Client: The target is a bacterial polymerase nucleotidyl transferase domain-containing protein.

Target sequence: MDKAKIETILKELKERLTEIYGEDLIEIVLYGSYARGEASEDSDIDIFVLLKKVKNPFKERQKFAQIVWELSLKNDIVISALPVEYEQFQNKSLPIFCQAREEGVMI

Starting nanobody, numbered sequentially: QVQLQESGGGLVQPGGSLRLSCAASGSISSINTMGWYRQPPGKQREWVATINRYDITIYADSVKGRFAISRDNAKNTVYLQMNDLKPEDTAVYYCNARDIFDQSWGQGTQVTVSS

Co-folded model of the target and the binder:
Amino acid sequence: MDKAKIETILKELKERLTEIYGEDLIEIVLYGSYARGEASEDSDIDIFVLLKKVKNPFKERQKFAQIVWELSLKNDIVISALPVEYEQFQNKSLPIFCQAREEGVMI
Amino acid sequence: QVQLQESGGGLVQPGGSLRLSCAASGSISSINTMGWYRQPPGKQREWVATINRYDITIYADSVKGRFAISRDNAKNTVYLQMNDLKPEDTAVYYCNARDIFDQSWGQGTQVTVSS
């Protein structure tokens, strides 16, 4: 999948998320194989959705699950989008957050 | 496609300060993510700080509270203000710009913190 198509998909995702969250959306961060330049045809697009507050990650994910599903089906890809509180992303030492901070591409 | 040039490195005593600069040129319109990495003597390159075009910043734990990354919108330049420098901050500091599938590195600038 070429860079221009990924950028178009992620731009649309960010626009749709901004409609839901407004200023509560801090950023979306692309991580994983796409961020490393190692993605193949079968690779997932791995995204953290950084928000000001996340009380319940499962309920938060449900707020945008349909958007992610629609974009995934429309473009015949798999988007893995997880909501994360920005302060936790900054401060927690979980391996996946560390990797995303070091390798991630902000959109 | 993006060219990066670092400057501002040098020799400084422990507790001192330095400000690094990274000027970006070339195909910069698509670049949202810029940052600093460092390679200490005999060690692997490690991440230091990242900033996006909207001034969202993130820092490695080892530099939080001492280093500050910032940008100048008019000059396409990213800065790293380094305060309270310690011998373990001695490294070659590299500027990085990243995009989907792509990244660019500068040539590096040496920072030495020594008595």

Consultant: All structures and outcomes here are computed, and none has been confirmed by experiment.

Client: What is the predicted binding consequence of I58L+I100F?

Consultant: Improvement. In CDR2, L58 keeps isoleucine's contacts with target F89, R101 and M106, though not Q90. In CDR3, F100 stays beside target E7 but trades I6 and L30 for V105 and I107, a greasy surface that may suit a ring. Framework D61 also gains a salt bridge to target R101. The mutations share the credit, and this variant becomes the template.

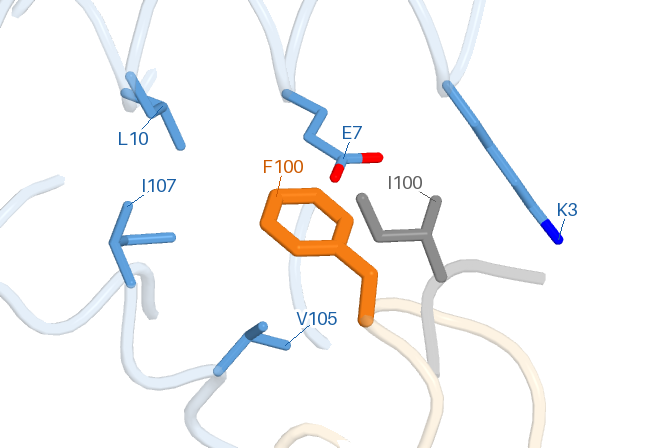
I100F near target K3, E7, L10, V105 and I107, with the old side chain gray, the new one orange and the target blue. These views use one predicted model apiece and draw its polar contacts as dashes; the description keeps to bonds found in a majority of the models.

Client: Would N32I+R98K be worth keeping?

Consultant: No, predicted binding declines. In CDR1, I32 settles against target V105, while K98 in CDR3, like the arginine before it, only grazes the target. Backbone hydrogen bonds appear elsewhere, but binder D61 loses its salt bridge and its bond to target S93, which may outweigh them.

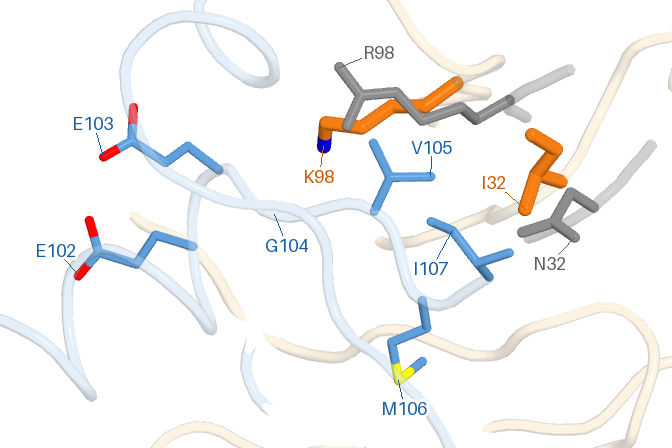
R98K and N32I beside target residues E102 to I107.

Client: Characterise the binding outcome of T50F+F101L.

Consultant: Impaired, in the prediction. The larger F50 in CDR2 gains no firm contact. Binder L101 keeps target K3 but exchanges L30 and V105 for A35, so leucine may fill this hydrophobic site less well than a ring.

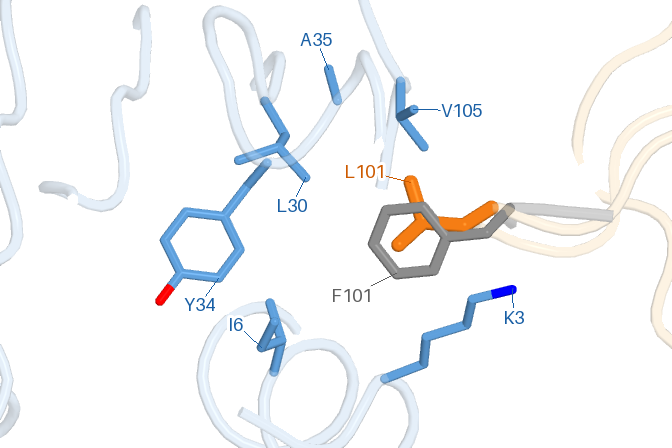
F101L among target K3, I6, L30, Y34, A35 and V105.

Client: After T33E+Y59N, does the nanobody bind more or less avidly?

Consultant: Far less, by prediction, and no reliable pose emerges. Binder T33 rests on target M106, an awkward neighbour for a charge. Binder Y59 bonds to target R101 through its backbone, which asparagine could also do, so that contact alone does not explain the result.

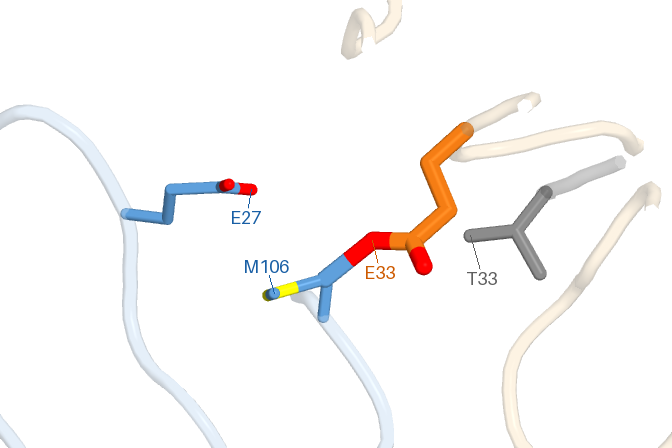
T33E near target E27 and M106.

Client: What verdict sums up the prediction for T33W+F100Y?

Consultant: Decline, and a large one, without a trustworthy pose. Tryptophan may crowd target M106 where threonine fits, and tyrosine adds a hydroxyl to the ring lying against target V105 and I107. Either could be responsible.

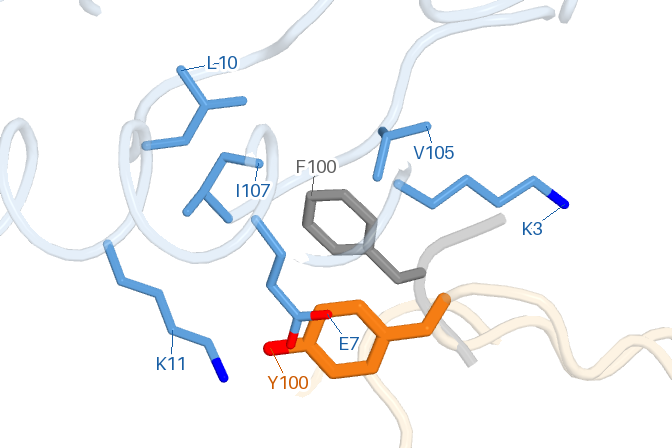
F100Y, overlaid on the template's pose, near target E7, V105 and I107.

Client: If N32I+Y54N were adopted, would it help?

Consultant: Not especially; predicted binding barely changes, so the template stays. I32 again meets target V105, and N54 hydrogen-bonds to target E27, which the tyrosine only skims. Binder F100 and F101 each give up a hydrophobic contact, perhaps offsetting the gains. Since N32I is tolerated here, suspicion for the earlier decline shifts toward R98K.

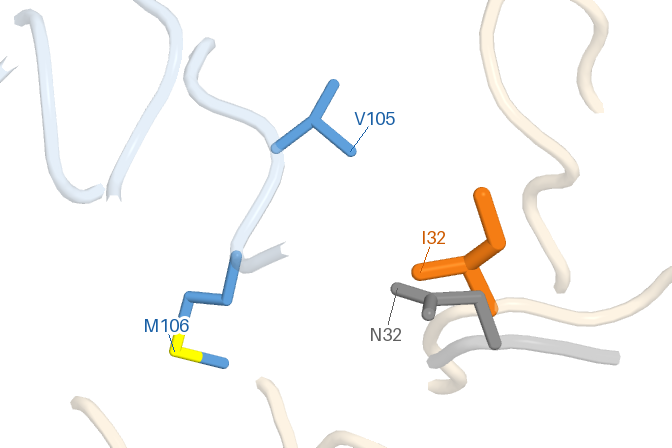
N32I beside target V105 and M106.

Client: How would you characterise Y54H+I56W?

Consultant: Essentially unchanged binding is predicted, and neither mutation is kept. H54 makes no lasting contact. W56 retains isoleucine's contacts with target I26 and Y86 but loses M106, so the extra bulk seems to buy nothing.

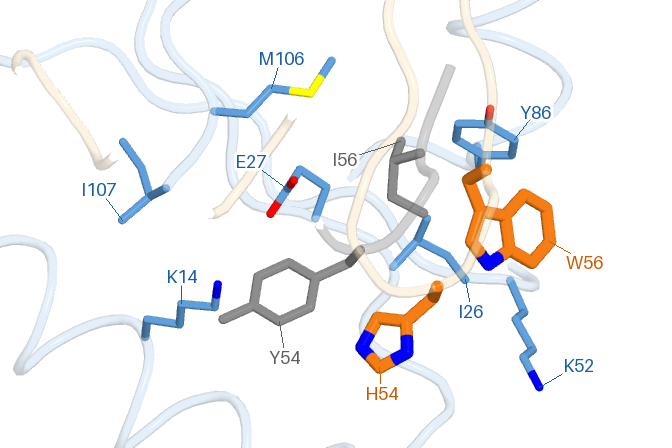
I56W and Y54H near target K14, I26, E27, Y86 and M106.

Client: With T33S+Y59R+F101Y, is binding tighter or looser?

Consultant: Much tighter, the prediction says, and this becomes the template. R59 keeps the backbone bond to target R101, lies along Q90 and hydrogen-bonds to Q90 and N91. Its long reach and hydrogen-bond donors seem to suit this polar patch, despite the positive R101 nearby. S33 eases away from target M106, Y101 swaps target L30 and V105 for G37, and binder R98 gains bonds to the target backbone. R59 is the likeliest contributor, though it is not isolated.

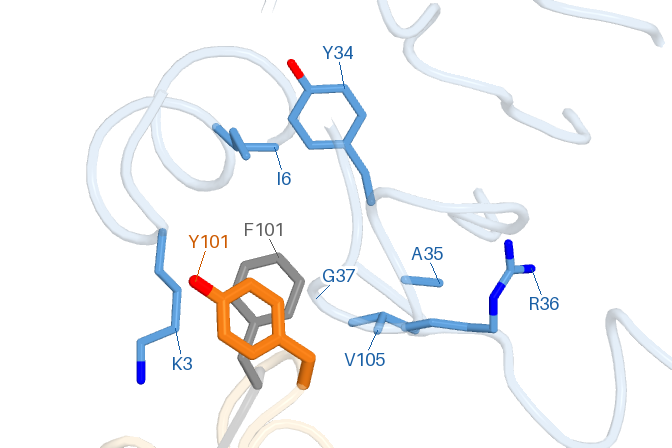
F101Y among target K3, I6, Y34, A35, R36, G37 and V105.

Client: Give me the predicted consequence of Y54D+Y101F.

Consultant: Improvement, making this the template. The restored F101 nestles against target I6 and L30 as well as K3, a setting that plausibly prefers a ring without a hydroxyl. D54 only brushes target K14, although their charges are complementary. Binder R98 exchanges its new backbone bonds for contact with target V105, so those bonds appear dispensable.

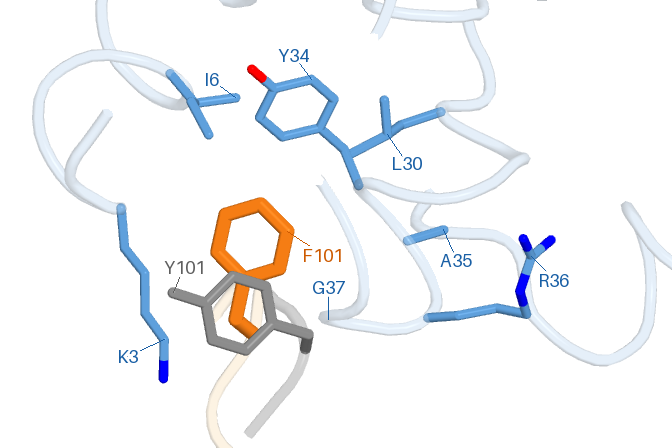
Y101F among target K3, I6, L30, Y34, A35, R36 and G37.

Client: Is L58G+R59A+F100N worth adopting?

Consultant: No, predicted binding falls sharply and the pose becomes uncertain. The variant removes the leucine against target F89 and M106, the arginine reaching Q90 and N91, and the ring against E7, K11 and I107. These losses cannot be weighed separately.

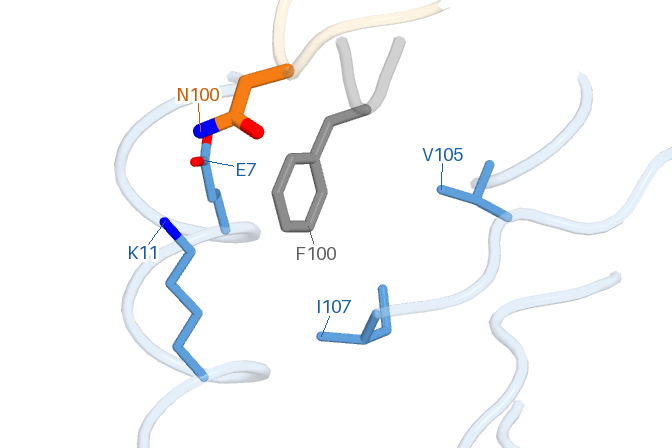
F100N, overlaid on the template's pose, near target E7, K11, V105 and I107.

Client: Characterise the outcome of L58S+F100D.

Consultant: Severely impaired binding is predicted, with no dependable pose even though binder R59 remains. Serine probably cannot cover target F89 and M106 as leucine does, and aspartate replaces a ring with a negative charge beside target E7.

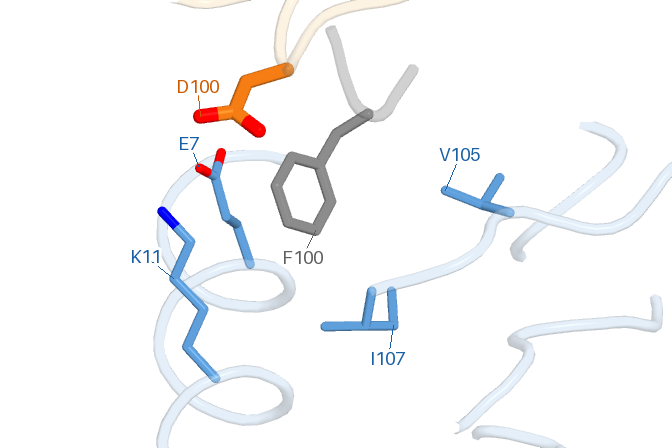
F100D, overlaid on the template's pose, near target E7, K11, V105 and I107.

Client: Does N52L+F101S bind more or less avidly?

Consultant: Far less, according to the prediction, which finds no convincing pose. Leucine cannot make the hydrogen bond from N52 in CDR2 to target E27, and serine would leave the hydrophobic site at target I6 and L30 largely empty.

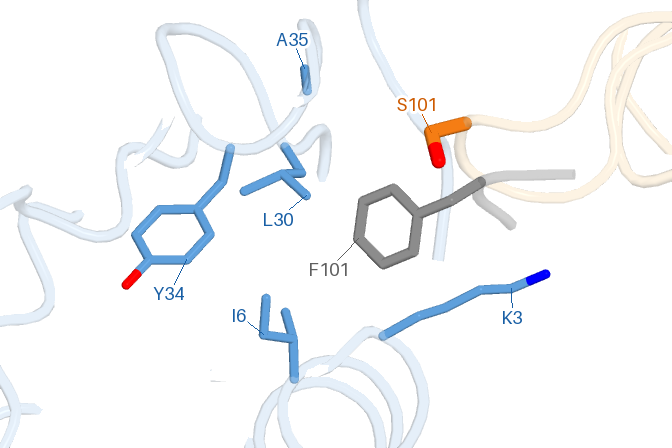
F101S near target K3, I6, L30, Y34 and A35.

Client: A verdict on the predicted effect of R59Y+D102E?

Consultant: Decline. Y59 keeps its backbone bonds to target Q90 and R101 but lacks arginine's side-chain contacts with Q90 and N91. Binder position 102 has no steady contact with either acid, which points to the lost arginine as the likely cause.

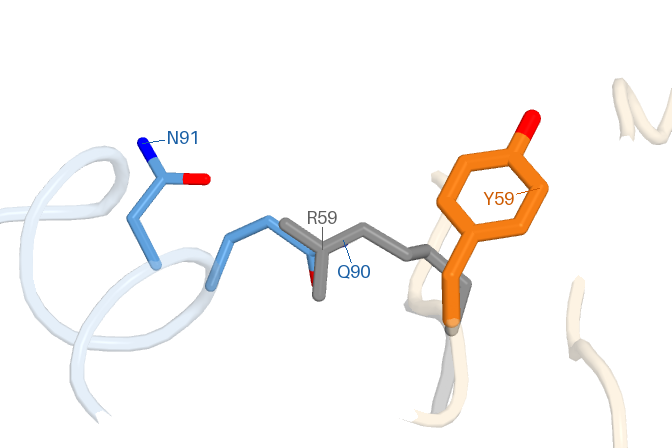
R59Y beside target Q90 and N91.

Client: Would R59Q+R98Y be worth keeping?

Consultant: No, predicted binding declines steeply, and the nanobody sits differently. Q59 loses the Q90 and N91 patch and merely grazes target E87. Y98 leaves target V105 for M106 and the backbone of R101. Those contacts belong to another pose, so they say little about which mutation drives the shift.

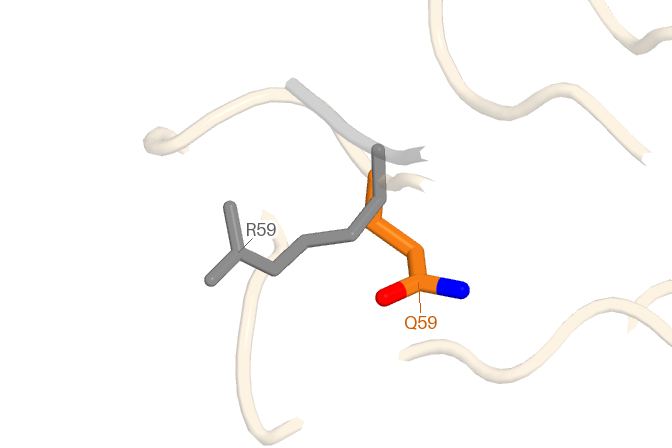
R59Q, with the template laid onto the new pose and no target residue close enough to draw.

Client: What is the binding outcome of D54G+F100N?

Consultant: Impaired, by prediction. G54 gives up a faint contact with target K14. N100 hydrogen-bonds to target E7 but loses the ring's contacts with K11 and I107, apparently a poor exchange. The pose survives, suggesting that the earlier collapse with F100N also involved binder positions 58 or 59.

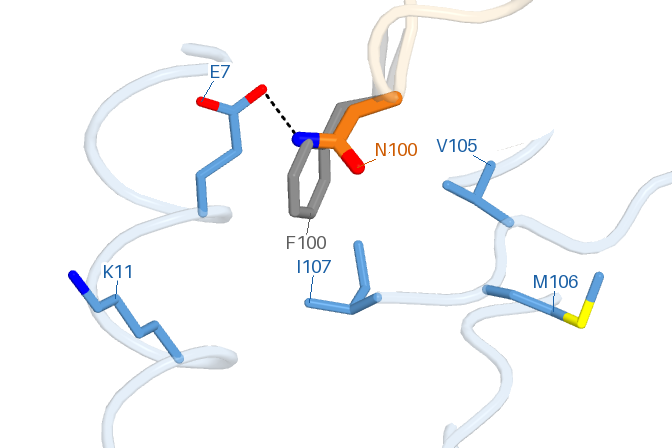
F100N near target E7, K11, V105, M106 and I107.

Client: After N52L+D54R, is binding stronger or weaker?

Consultant: Weaker, the prediction suggests. L52 touches target E27 and M106 but cannot hydrogen-bond to the acid. R54 reaches the backbone of target L25 and I26, yet binder T50, I56 and L58 all lose contact with target M106. N52L still allows a pose here, so F101S probably contributed to that earlier collapse.

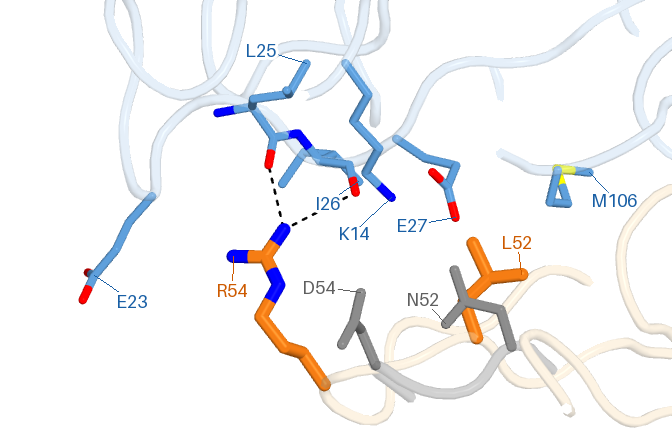
N52L and D54R near target K14, L25, I26, E27 and M106.

Client: What is predicted for I51F+T57I?

Consultant: Decline, a large one. F51, like isoleucine, hardly meets target M106. I57 keeps the backbone bond to target Y86 but loses the one to Q90, and binder R59 loses hydrogen bonds to target Q90 and N91. The added bulk may distort CDR2, though either mutation could do that.

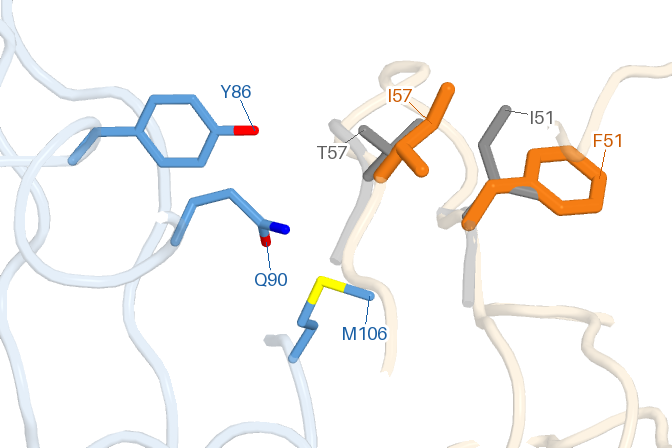
T57I and I51F near target Y86, Q90 and M106.

Client: Which design is best overall?

Consultant: The template reached with Y54D+Y101F. Relative to the start it carries T33S+Y54D+I58L+Y59R+I100F, and it has much better predicted binding and a confidently modelled interface.

Its sequence: QVQLQESGGGLVQPGGSLRLSCAASGSISSINSMGWYRQPPGKQREWVATINRDDITLRADSVKGRFAISRDNAKNTVYLQMNDLKPEDTAVYYCNARDFFDQSWGQGTQVTVSS

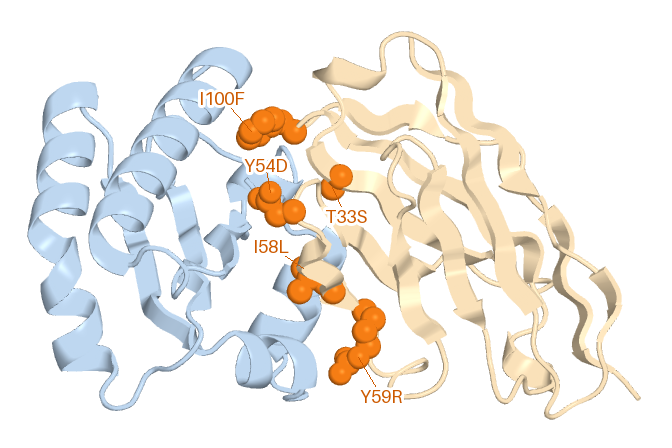
The final complex, with the target pale blue, the binder pale orange and side chains that differ from the start as orange spheres.

Client: What does this target want from a binder?

Consultant: The predictions favor a CDR2 that combines hydrophobic cover with well-placed hydrogen bonds. Binder I56 and L58 cover target I26, Y86, F89 and M106, while N52 bonds to target E27. Binder T57 and R59 engage target Q90, with the arginine reaching on to N91. Framework W47 and D61 support this by meeting target R101.

In CDR3, they favor phenylalanine at both 100 and 101, the first against target E7, K11 and I107, the second against K3, I6 and L30. Binder position 33 seems best small and uncharged, and 98 is safest as arginine. Position 54 is more tolerant, with aspartate in the best design.

The predictions disfavor small polar residues at binder positions 58, 100 and 101, shrinking position 58 to glycine, replacing N52 or R59, and adding bulk at 33, 50, 51 or 57. Because every variant combines mutations, each single-position preference remains an inference.